# Reading a nanobody interface with CbiX

The target was CbiX, a cobalamin biosynthesis protein from Betaproteobacteria, possibly represented here by a single domain. The site combined an alanine-rich helix bearing a few charged residues, a neighbouring strand, a second helix and nearby loops.

Target sequence: MTDHAIVLFAHGSRDPLWRAPMEAVAARIAAQQPRRPVACAYLELCAPALPEAVAQLVAQGARQVTVVPMFLGTGKHAREDLPVLVQQLRTAHTGVQFNVQTAIGEDPRMTALMAEIACESSPS

Starting nanobody (VHH) sequence: QLQLVESGGGLVQAGGSLRLSCTASGSMSGWGWFRQGPGKEREFVAYIIVTGGITYYADSVKGRFTISRDNAKNTLYLQMNSLKSEDTAVYYCAAFEGTVYRFNVWGKGTRVTVSS

Computed backbone of the complex, before any changes:
């Protein structure tokens, strides 16, 4: 239906449970917007990598892809690596529009929520 | 191809309880329940992610419905308590598989009617 897909892009880990928060966000988007494809992609240490995830979305008909960096803070490698990867994607998928959002942890709404959570006493 | 089969629907009085089941023919990354009431669009009810067992509920059912699974039987459950007439709908089991999070596998549905 929609040709606008979302990729949640994170560092990755050898520990599969590390991915659970990213997968929870993807599933919540899918539940709220059932026609919007969402994929999780990782910089390293686990699959799928960003090019692989994007290729799958494009094969399913995506023509606009928004990359959401799932970083609390951006390290030098993530800051340098992501622009290179996105340029490679633009070259590989010339008919697809790529947008890269500011890292989710830099959004003031996330700052406010994290501060609120940190100040809660004994949340269940 | 992954197949989902719902069961457990029926007629129930308001305030009552009902338990829906969904048996899957294969593995998936996550699965859940949607419903479609008379004259309404299909809406999300609840899901569970296989990794970590993370659950999420629509606001309209939170506190009344519980999603759970039995891995040995490859079966998903929806326990529906304190049912209201507005819960009347065809309930669909749905799943997403692979690396794309989109509910793309659907059952045929099971009908739940809540009488006042």
């Amino acid at each position: 239906m929609t040709d606008h897909a979302i990729v949640l892009f994170a560092h990755g880990s050898r520990d599969p449970l590390w991915r659970a928060p990213m997968e929870a966000v993807a599933a919540r988007i899918a539940a709220q917007q059932p026609r919007r494809p969402v994929a999780c992609a990782y910089l390293e240490l686990c699959a799928p990598a960003l090019p692989e995830a994007v290729a799958q979305l494009v094969a399913q008909g995506a023509r606009q892809v928004t990359v959401v960096p799932m970083f609390l803070g951006t390290g030098k490698h993530a800051r340098e690596d992501l622009p290179v990867l996105v340029q490679q994607l633009r070259t590989a998928h010339t008919g697809v529009q790529f947008n890269v959002q500011t890292a989710i942890g830099e959004d003031p709404r996330m700052t406010a929520l994290m501060a609120e959570i940190a100040c809660e006493s004994s949340p269940s | 191809q992954l197949q989902l089969v719902e069961s457990g629907g029926g007629l129930v009085q308001a305030g009552g309880s009902l338990r829906l089941s969904c048996t899957a023919s294969g593995s998936m990354s996550g699965w859940g329940w949607f419903r479609q009431g008379p004259g309404k669009e299909r809406e999300f009810v609840a899901y569970i992610i296989v990794t970590g067992g993370i659950t999420y509920y629509a606001d309209s059912v939170k506190g009344r419905f519980t999603i759970s699974r039995d891995n040995a039987k490859n079966t998903l459950y929806l326990q529906m308590n304190s049912l209201k007439s507005e819960d009347t709908a065809v309930y669909y089991c749905a799943a997403f598989e692979g690396t794309v999070y989109r509910f793309n596998v659907w059952g045929k549905g099971t009908r739940v009617t809540v009488s006042s």

All structures and effects on binding were computed, not measured in experiments. Residues are numbered sequentially along each chain, without an antibody numbering scheme. Each step was made on, and compared with, the baseline, meaning the best design up to that point.

## The target's loops and alanine-rich helix

The first mutation, R102L, had a positive predicted effect and entered the baseline. Binder Arg102 had hydrogen-bonded to target Gln60, whereas leucine lay against target Met1, Arg35 and Pro37. Binder Tyr101 also gained a hydrogen bond to target Glu23. Covering the nonpolar parts of these loops was probably worth more than the original polar contact.

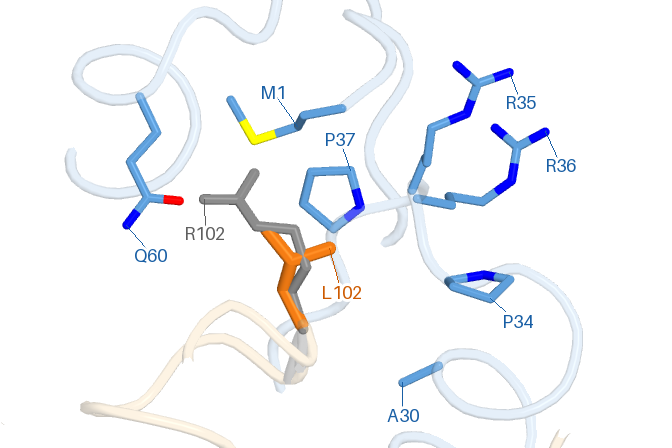
R102L is shown with the old side chain in gray, the new in orange, and target residues, including Met1, Arg35, Pro37 and Gln60, in blue. These views use one predicted model apiece and draw its polar contacts as dashes; a bond that most other predictions lack is treated as absent in the text.

For I49Y, the predicted effect was negative, and isoleucine stayed. Binder Ile49 had touched target Glu23, Ala24 and Ala27, but tyrosine reached only Glu23. Binder Tyr47 lost its hydrogen bonds to the helix backbone, although binder Tyr56 gained one to target Gln32. The ring may have been too bulky to sit so close to the helix.

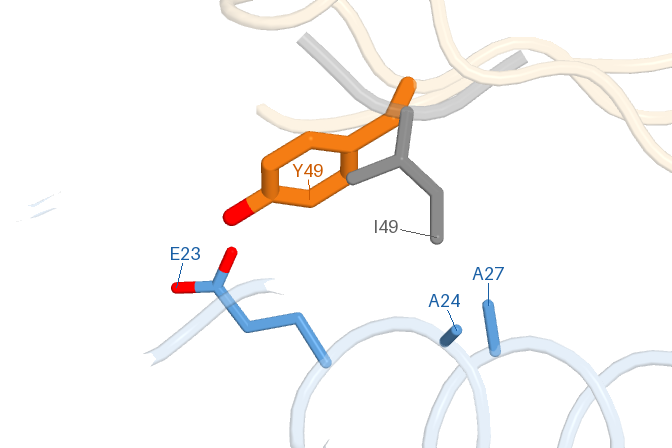
I49Y appears beside target Glu23, Ala24 and Ala27.

## Across both helices

G52N/T99I gave a positive predicted effect, and both mutations were carried forward. Binder Gly52 had only grazed target Leu17, while asparagine rested on target Ala20 and hydrogen-bonded to Glu23, which lost its bond to binder Tyr101. At binder position 99, threonine's hydrogen bond to target Gln56 gave way to isoleucine packing against Pro48, Ala53 and Gln56. Either mutation, or both, could have supplied the gain.

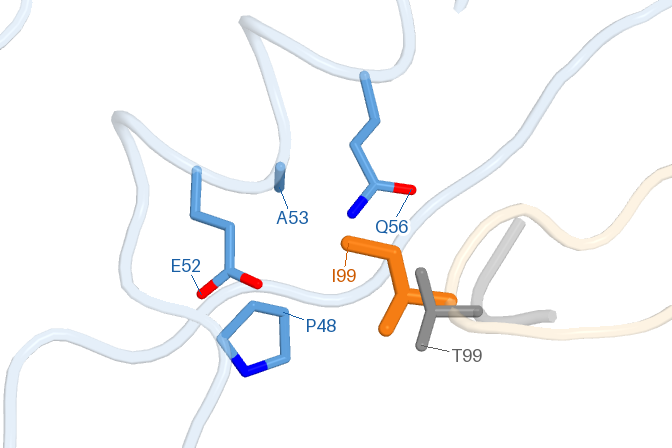
T99I is shown with target Pro48, Glu52, Ala53 and Gln56.

I49E left predicted binding about the same and was not kept. The binder's isoleucine had packed against target Glu23 and Ala27, and glutamate instead brought a like charge close to Glu23. Binder Tyr47 again lost its bonds to the helix backbone, while binder Phe34 picked up target Pro34. These contacts did not explain why the charge was tolerated.

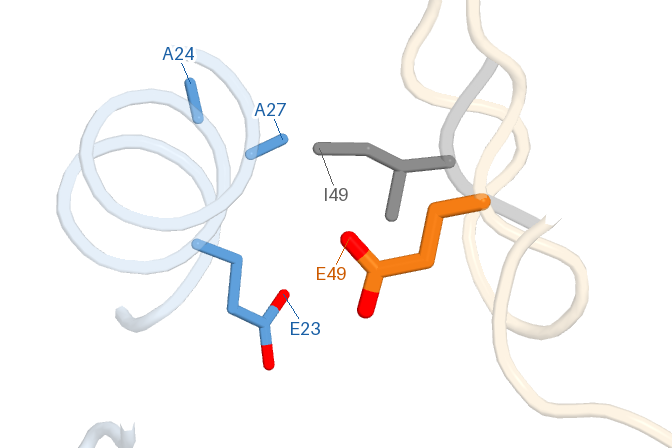
I49E is drawn near target Glu23, Ala24 and Ala27.

## Between helix and strand

The predicted effect of Y101I was strongly negative, so the baseline held. Binder Tyr101 had spanned target Glu23, Ala26 and Ala27 on the helix and Val38 on the strand. Isoleucine kept Ala26, Val38 and the backbone hydrogen bond to Val38, but no longer reached Glu23 or Ala27. Binder Tyr47 also lost contacts with the helix. A shorter, branched side chain apparently could not fill the ring's space.

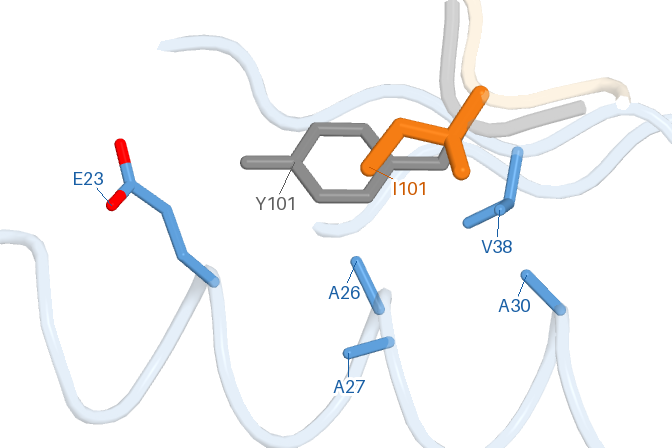
Y101I appears among target Glu23, Ala26, Ala27 and Val38.

Y56D/Y101V had a negative predicted effect and was set aside. Binder Tyr56 had packed against and hydrogen-bonded to target Arg28, and aspartate formed a salt bridge with it instead. Binder Val101, like isoleucine, held target Ala26 and Val38 but lost Glu23 and Ala27. This step alone could not separate the effects of the two mutations.

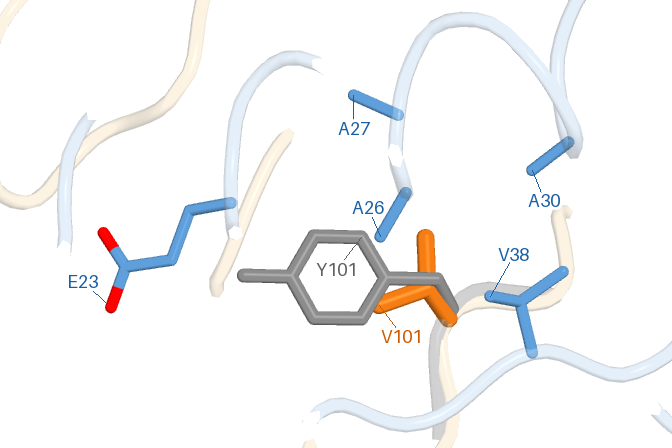
Y101V is shown with target Glu23, Ala26, Ala27 and Val38.

## The flanks of the site

With Y56Q/I99S, the predicted effect was negative, and neither mutation was retained. Binder Gln56 preserved both the hydrogen bond and the packing with target Arg28. Binder Ser99 hydrogen-bonded to target Gln56 but gave up isoleucine's packing against Pro48, Ala53 and Gln56, and binder Asn52 came away from target Ala20. Both substitutions removed nonpolar surface, so either might have been responsible.

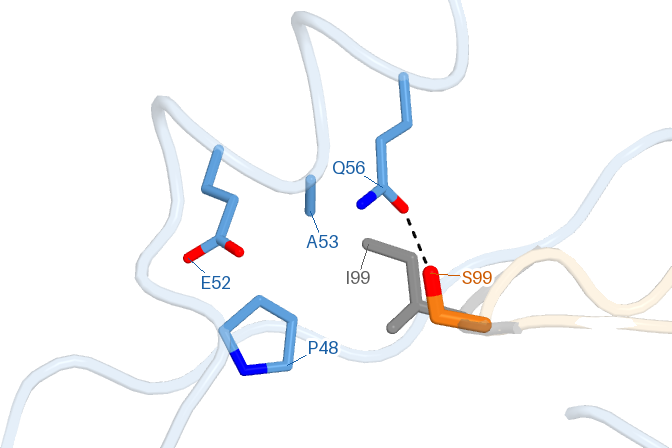
I99S is drawn beside target Pro48, Ala53 and Gln56.

I99G, made alone, also had a negative predicted effect and was dropped. Where isoleucine had rested against target Pro48, Ala53 and Gln56, glycine merely brushed the strand and Gln56. Glycine removes the side chain and also frees the backbone, so the cost may have come from a looser binder loop.

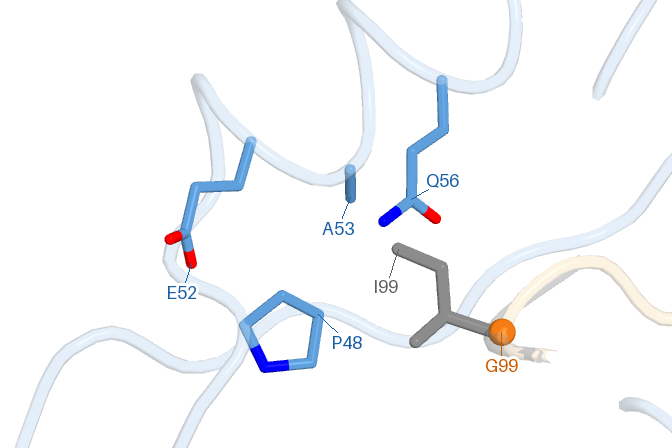
I99G is shown near target Pro48, Ala53 and Gln56.

The next step, I54R, was negative in its predicted effect, leaving the baseline unchanged. Binder Ile54 had covered target Ala20 and Ala24, whereas arginine made only glancing contact with Ala20. Binder Tyr47 and Ile49 also lost some packing on the helix. The small methyl groups of alanine probably suited a compact hydrophobic partner better than a long, charged one.

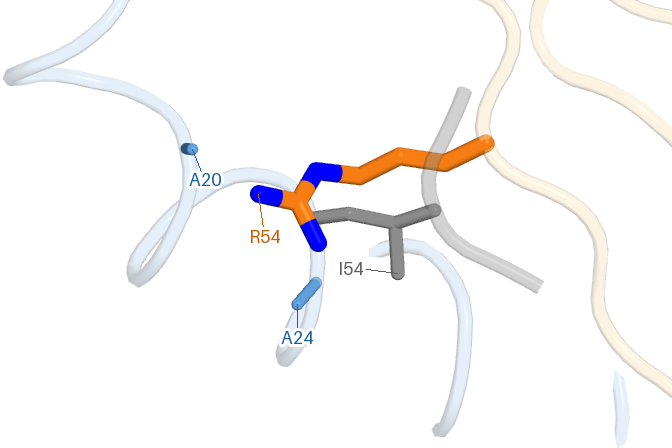
I54R appears opposite target Ala20 and Ala24.

## Around the strand and target Arg28

I99L/Y101K produced a strongly negative predicted effect and was discarded. Binder Ile99 had touched the patch around target Pro48, and binder Tyr101 had bridged helix and strand, but the variant could not be placed reliably, so its contacts were unknown. Burying lysine's charge in place of a ring was a plausible cause, though the leucine could not be excluded.

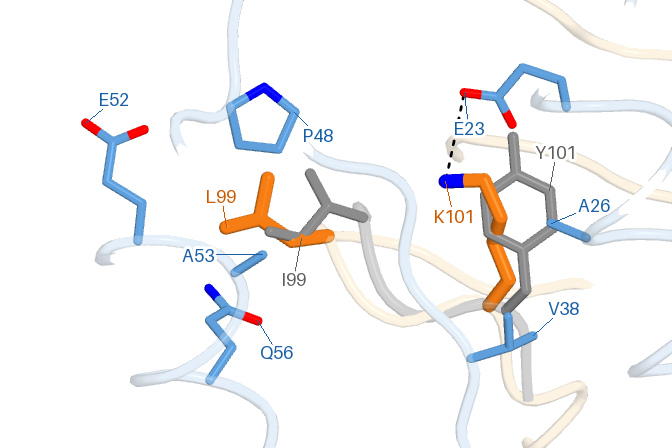
I99L/Y101K is shown with target residues including Glu23, Val38, Pro48 and Gln56.

On its own, Y56D had a positive predicted effect and joined the baseline. Tyrosine's packing and hydrogen bond with target Arg28 became a salt bridge, suggesting that this arginine was better matched by an opposite charge. Binder Val100 gained contact with target Gln56, while binder Tyr47 lost its bond to the backbone of target Ala24. The result pointed to Y101V as the liability in Y56D/Y101V: a helpful mutation can be masked by its companion.

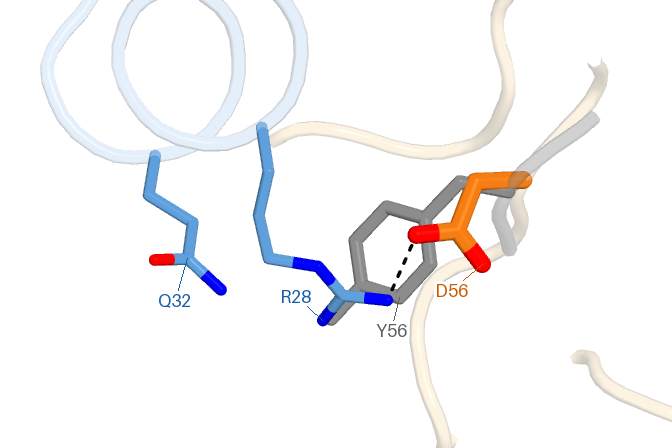
Y56D is drawn with target Arg28 and Gln32.

## The binder's nonpolar and aromatic contacts

The predicted effect of L102V was neutral, and leucine remained. Valine kept leucine's contacts with target Met1 and Pro37 but did not reach Arg35. Nonpolar contact with the methionine and proline therefore seemed sufficient.

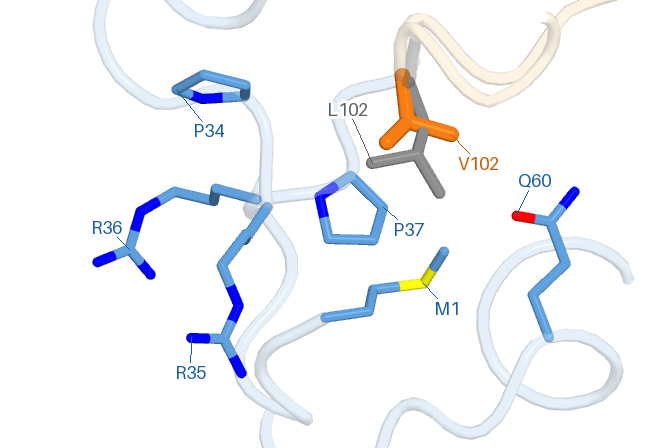
L102V appears beside target Met1, Arg35 and Pro37.

Y101F made essentially no difference to predicted binding and was not adopted. Phenylalanine reproduced tyrosine's packing against target Glu23, Ala26, Ala27 and Val38, along with the backbone hydrogen bond. Set beside the isoleucine and valine variants, this implied that the ring mattered and the hydroxyl was dispensable.

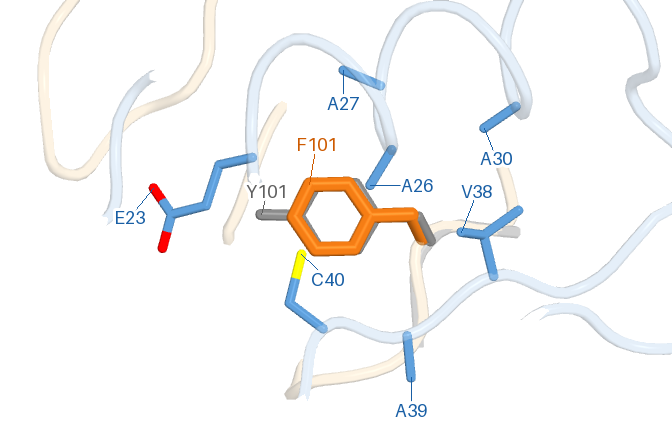
Y101F is shown among target Glu23, Ala26, Ala27 and Val38.

Y47I was likewise neutral in its predicted effect, so tyrosine stayed. Binder Tyr47 had touched target Ala27, Arg28 and Ala31 and hydrogen-bonded to the Arg28 backbone, while isoleucine touched only Ala27. Binder Asp56 gained packing against Arg28, but binder Ile49 and Tyr101 lost theirs against target Glu23. The contacts gave no clear reason why these losses cost so little.

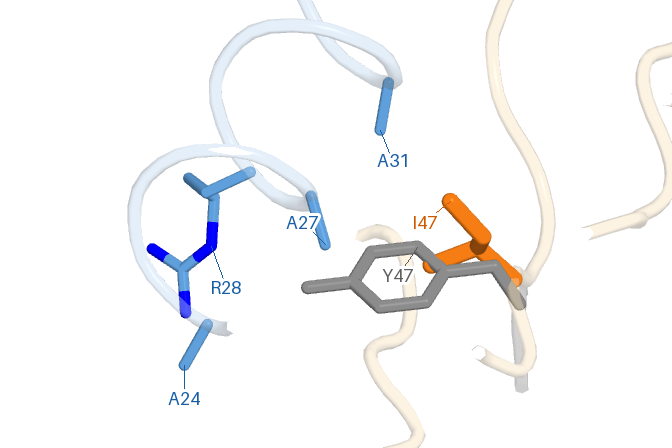
Y47I is drawn near target Ala27, Arg28 and Ala31.

## Along the second helix

I99N left the prediction about level and was not carried forward. In this baseline, binder Ile99 lay against target Pro48 and Gln56, whereas asparagine only skimmed Val38, Ala39 and Gln56. Since that packing could be spared, its loss alone was unlikely to explain the earlier glycine result.

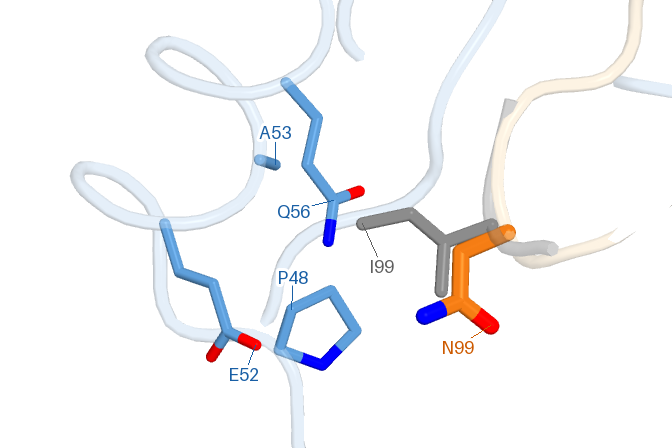
I99N appears with target Pro48, Glu52, Ala53 and Gln56.

For I99R, the predicted effect was again neutral, and the baseline stood. Arginine kept contact with target Pro48, gave up Gln56, and added packing against Ala47 and a salt bridge to Glu52. The cost of ordering and desolvating a long, charged side chain may have offset the new pairing.

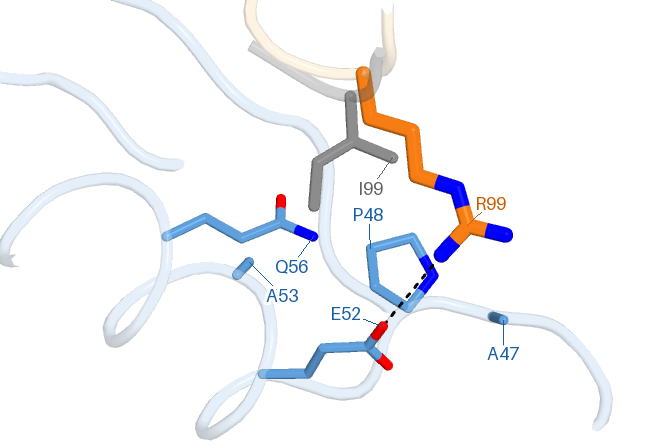
I99R is shown beside target Ala47, Pro48 and Glu52.

Y47F/V100F had a strongly negative predicted effect and was rejected. Of tyrosine's contacts, binder Phe47 kept only target Ala27. Binder Phe100 still touched target Gln56, Leu57 and Gln60 but lost valine's contact with Pro37. Because Y47I had shed similar contacts without penalty, an oversized residue at binder position 100 was the likelier cause, although V100F was never tested alone.

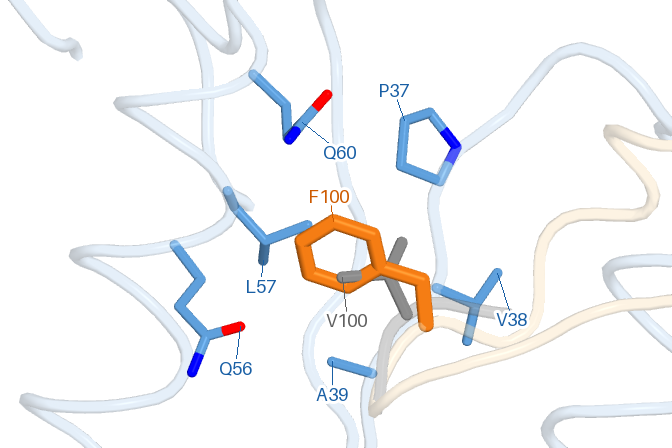
V100F is drawn among target Pro37, Gln56, Leu57 and Gln60.

## The whole interface

The best design overall carried G52N/Y56D/T99I/R102L. Its predicted binding was far better than that of the starting nanobody, and its interface was modelled with confidence.

Final nanobody sequence: QLQLVESGGGLVQAGGSLRLSCTASGSMSGWGWFRQGPGKEREFVAYIIVTNGITDYADSVKGRFTISRDNAKNTLYLQMNSLKSEDTAVYYCAAFEGIVYLFNVWGKGTRVTVSS

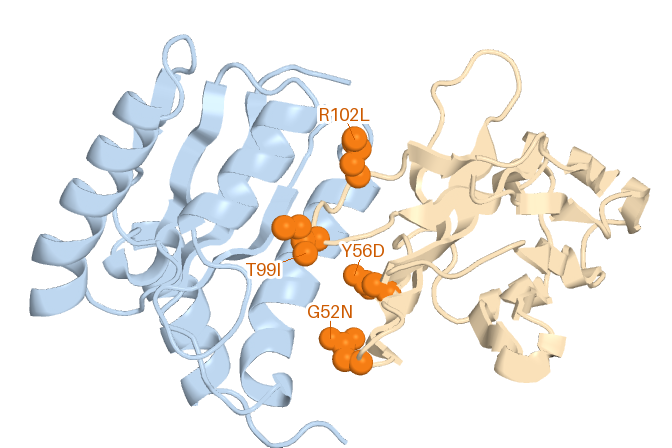
The whole final complex is shown with the target in pale blue, the binder in pale orange, and side chains that differ from the start as orange spheres.

The predictions favored an aromatic ring, tyrosine or phenylalanine, at binder position 101, lying between helix and strand with its backbone bonded to target Val38. They also favored aspartate at binder position 56 opposite target Arg28, and leucine or valine at binder position 102 against target Met1 and Pro37.

Compact hydrophobic residues supported these contacts, with binder Ile54 over the helix alanines and binder Val100 beside target Pro37 and Leu57. Binder Phe34, Phe44 and Phe103 surrounded target Ala31 but were never varied. Binder Asn52 and Ile99 were favored as a pair, although position 99 also accepted asparagine or arginine, just as position 47 accepted isoleucine.

On the binder, the predictions argued against small branched residues at 101, tyrosine at 49, arginine at 54 and glycine at 99. Lysine at 101 and phenylalanine at 100 also looked worth avoiding, though that evidence came only from paired mutations.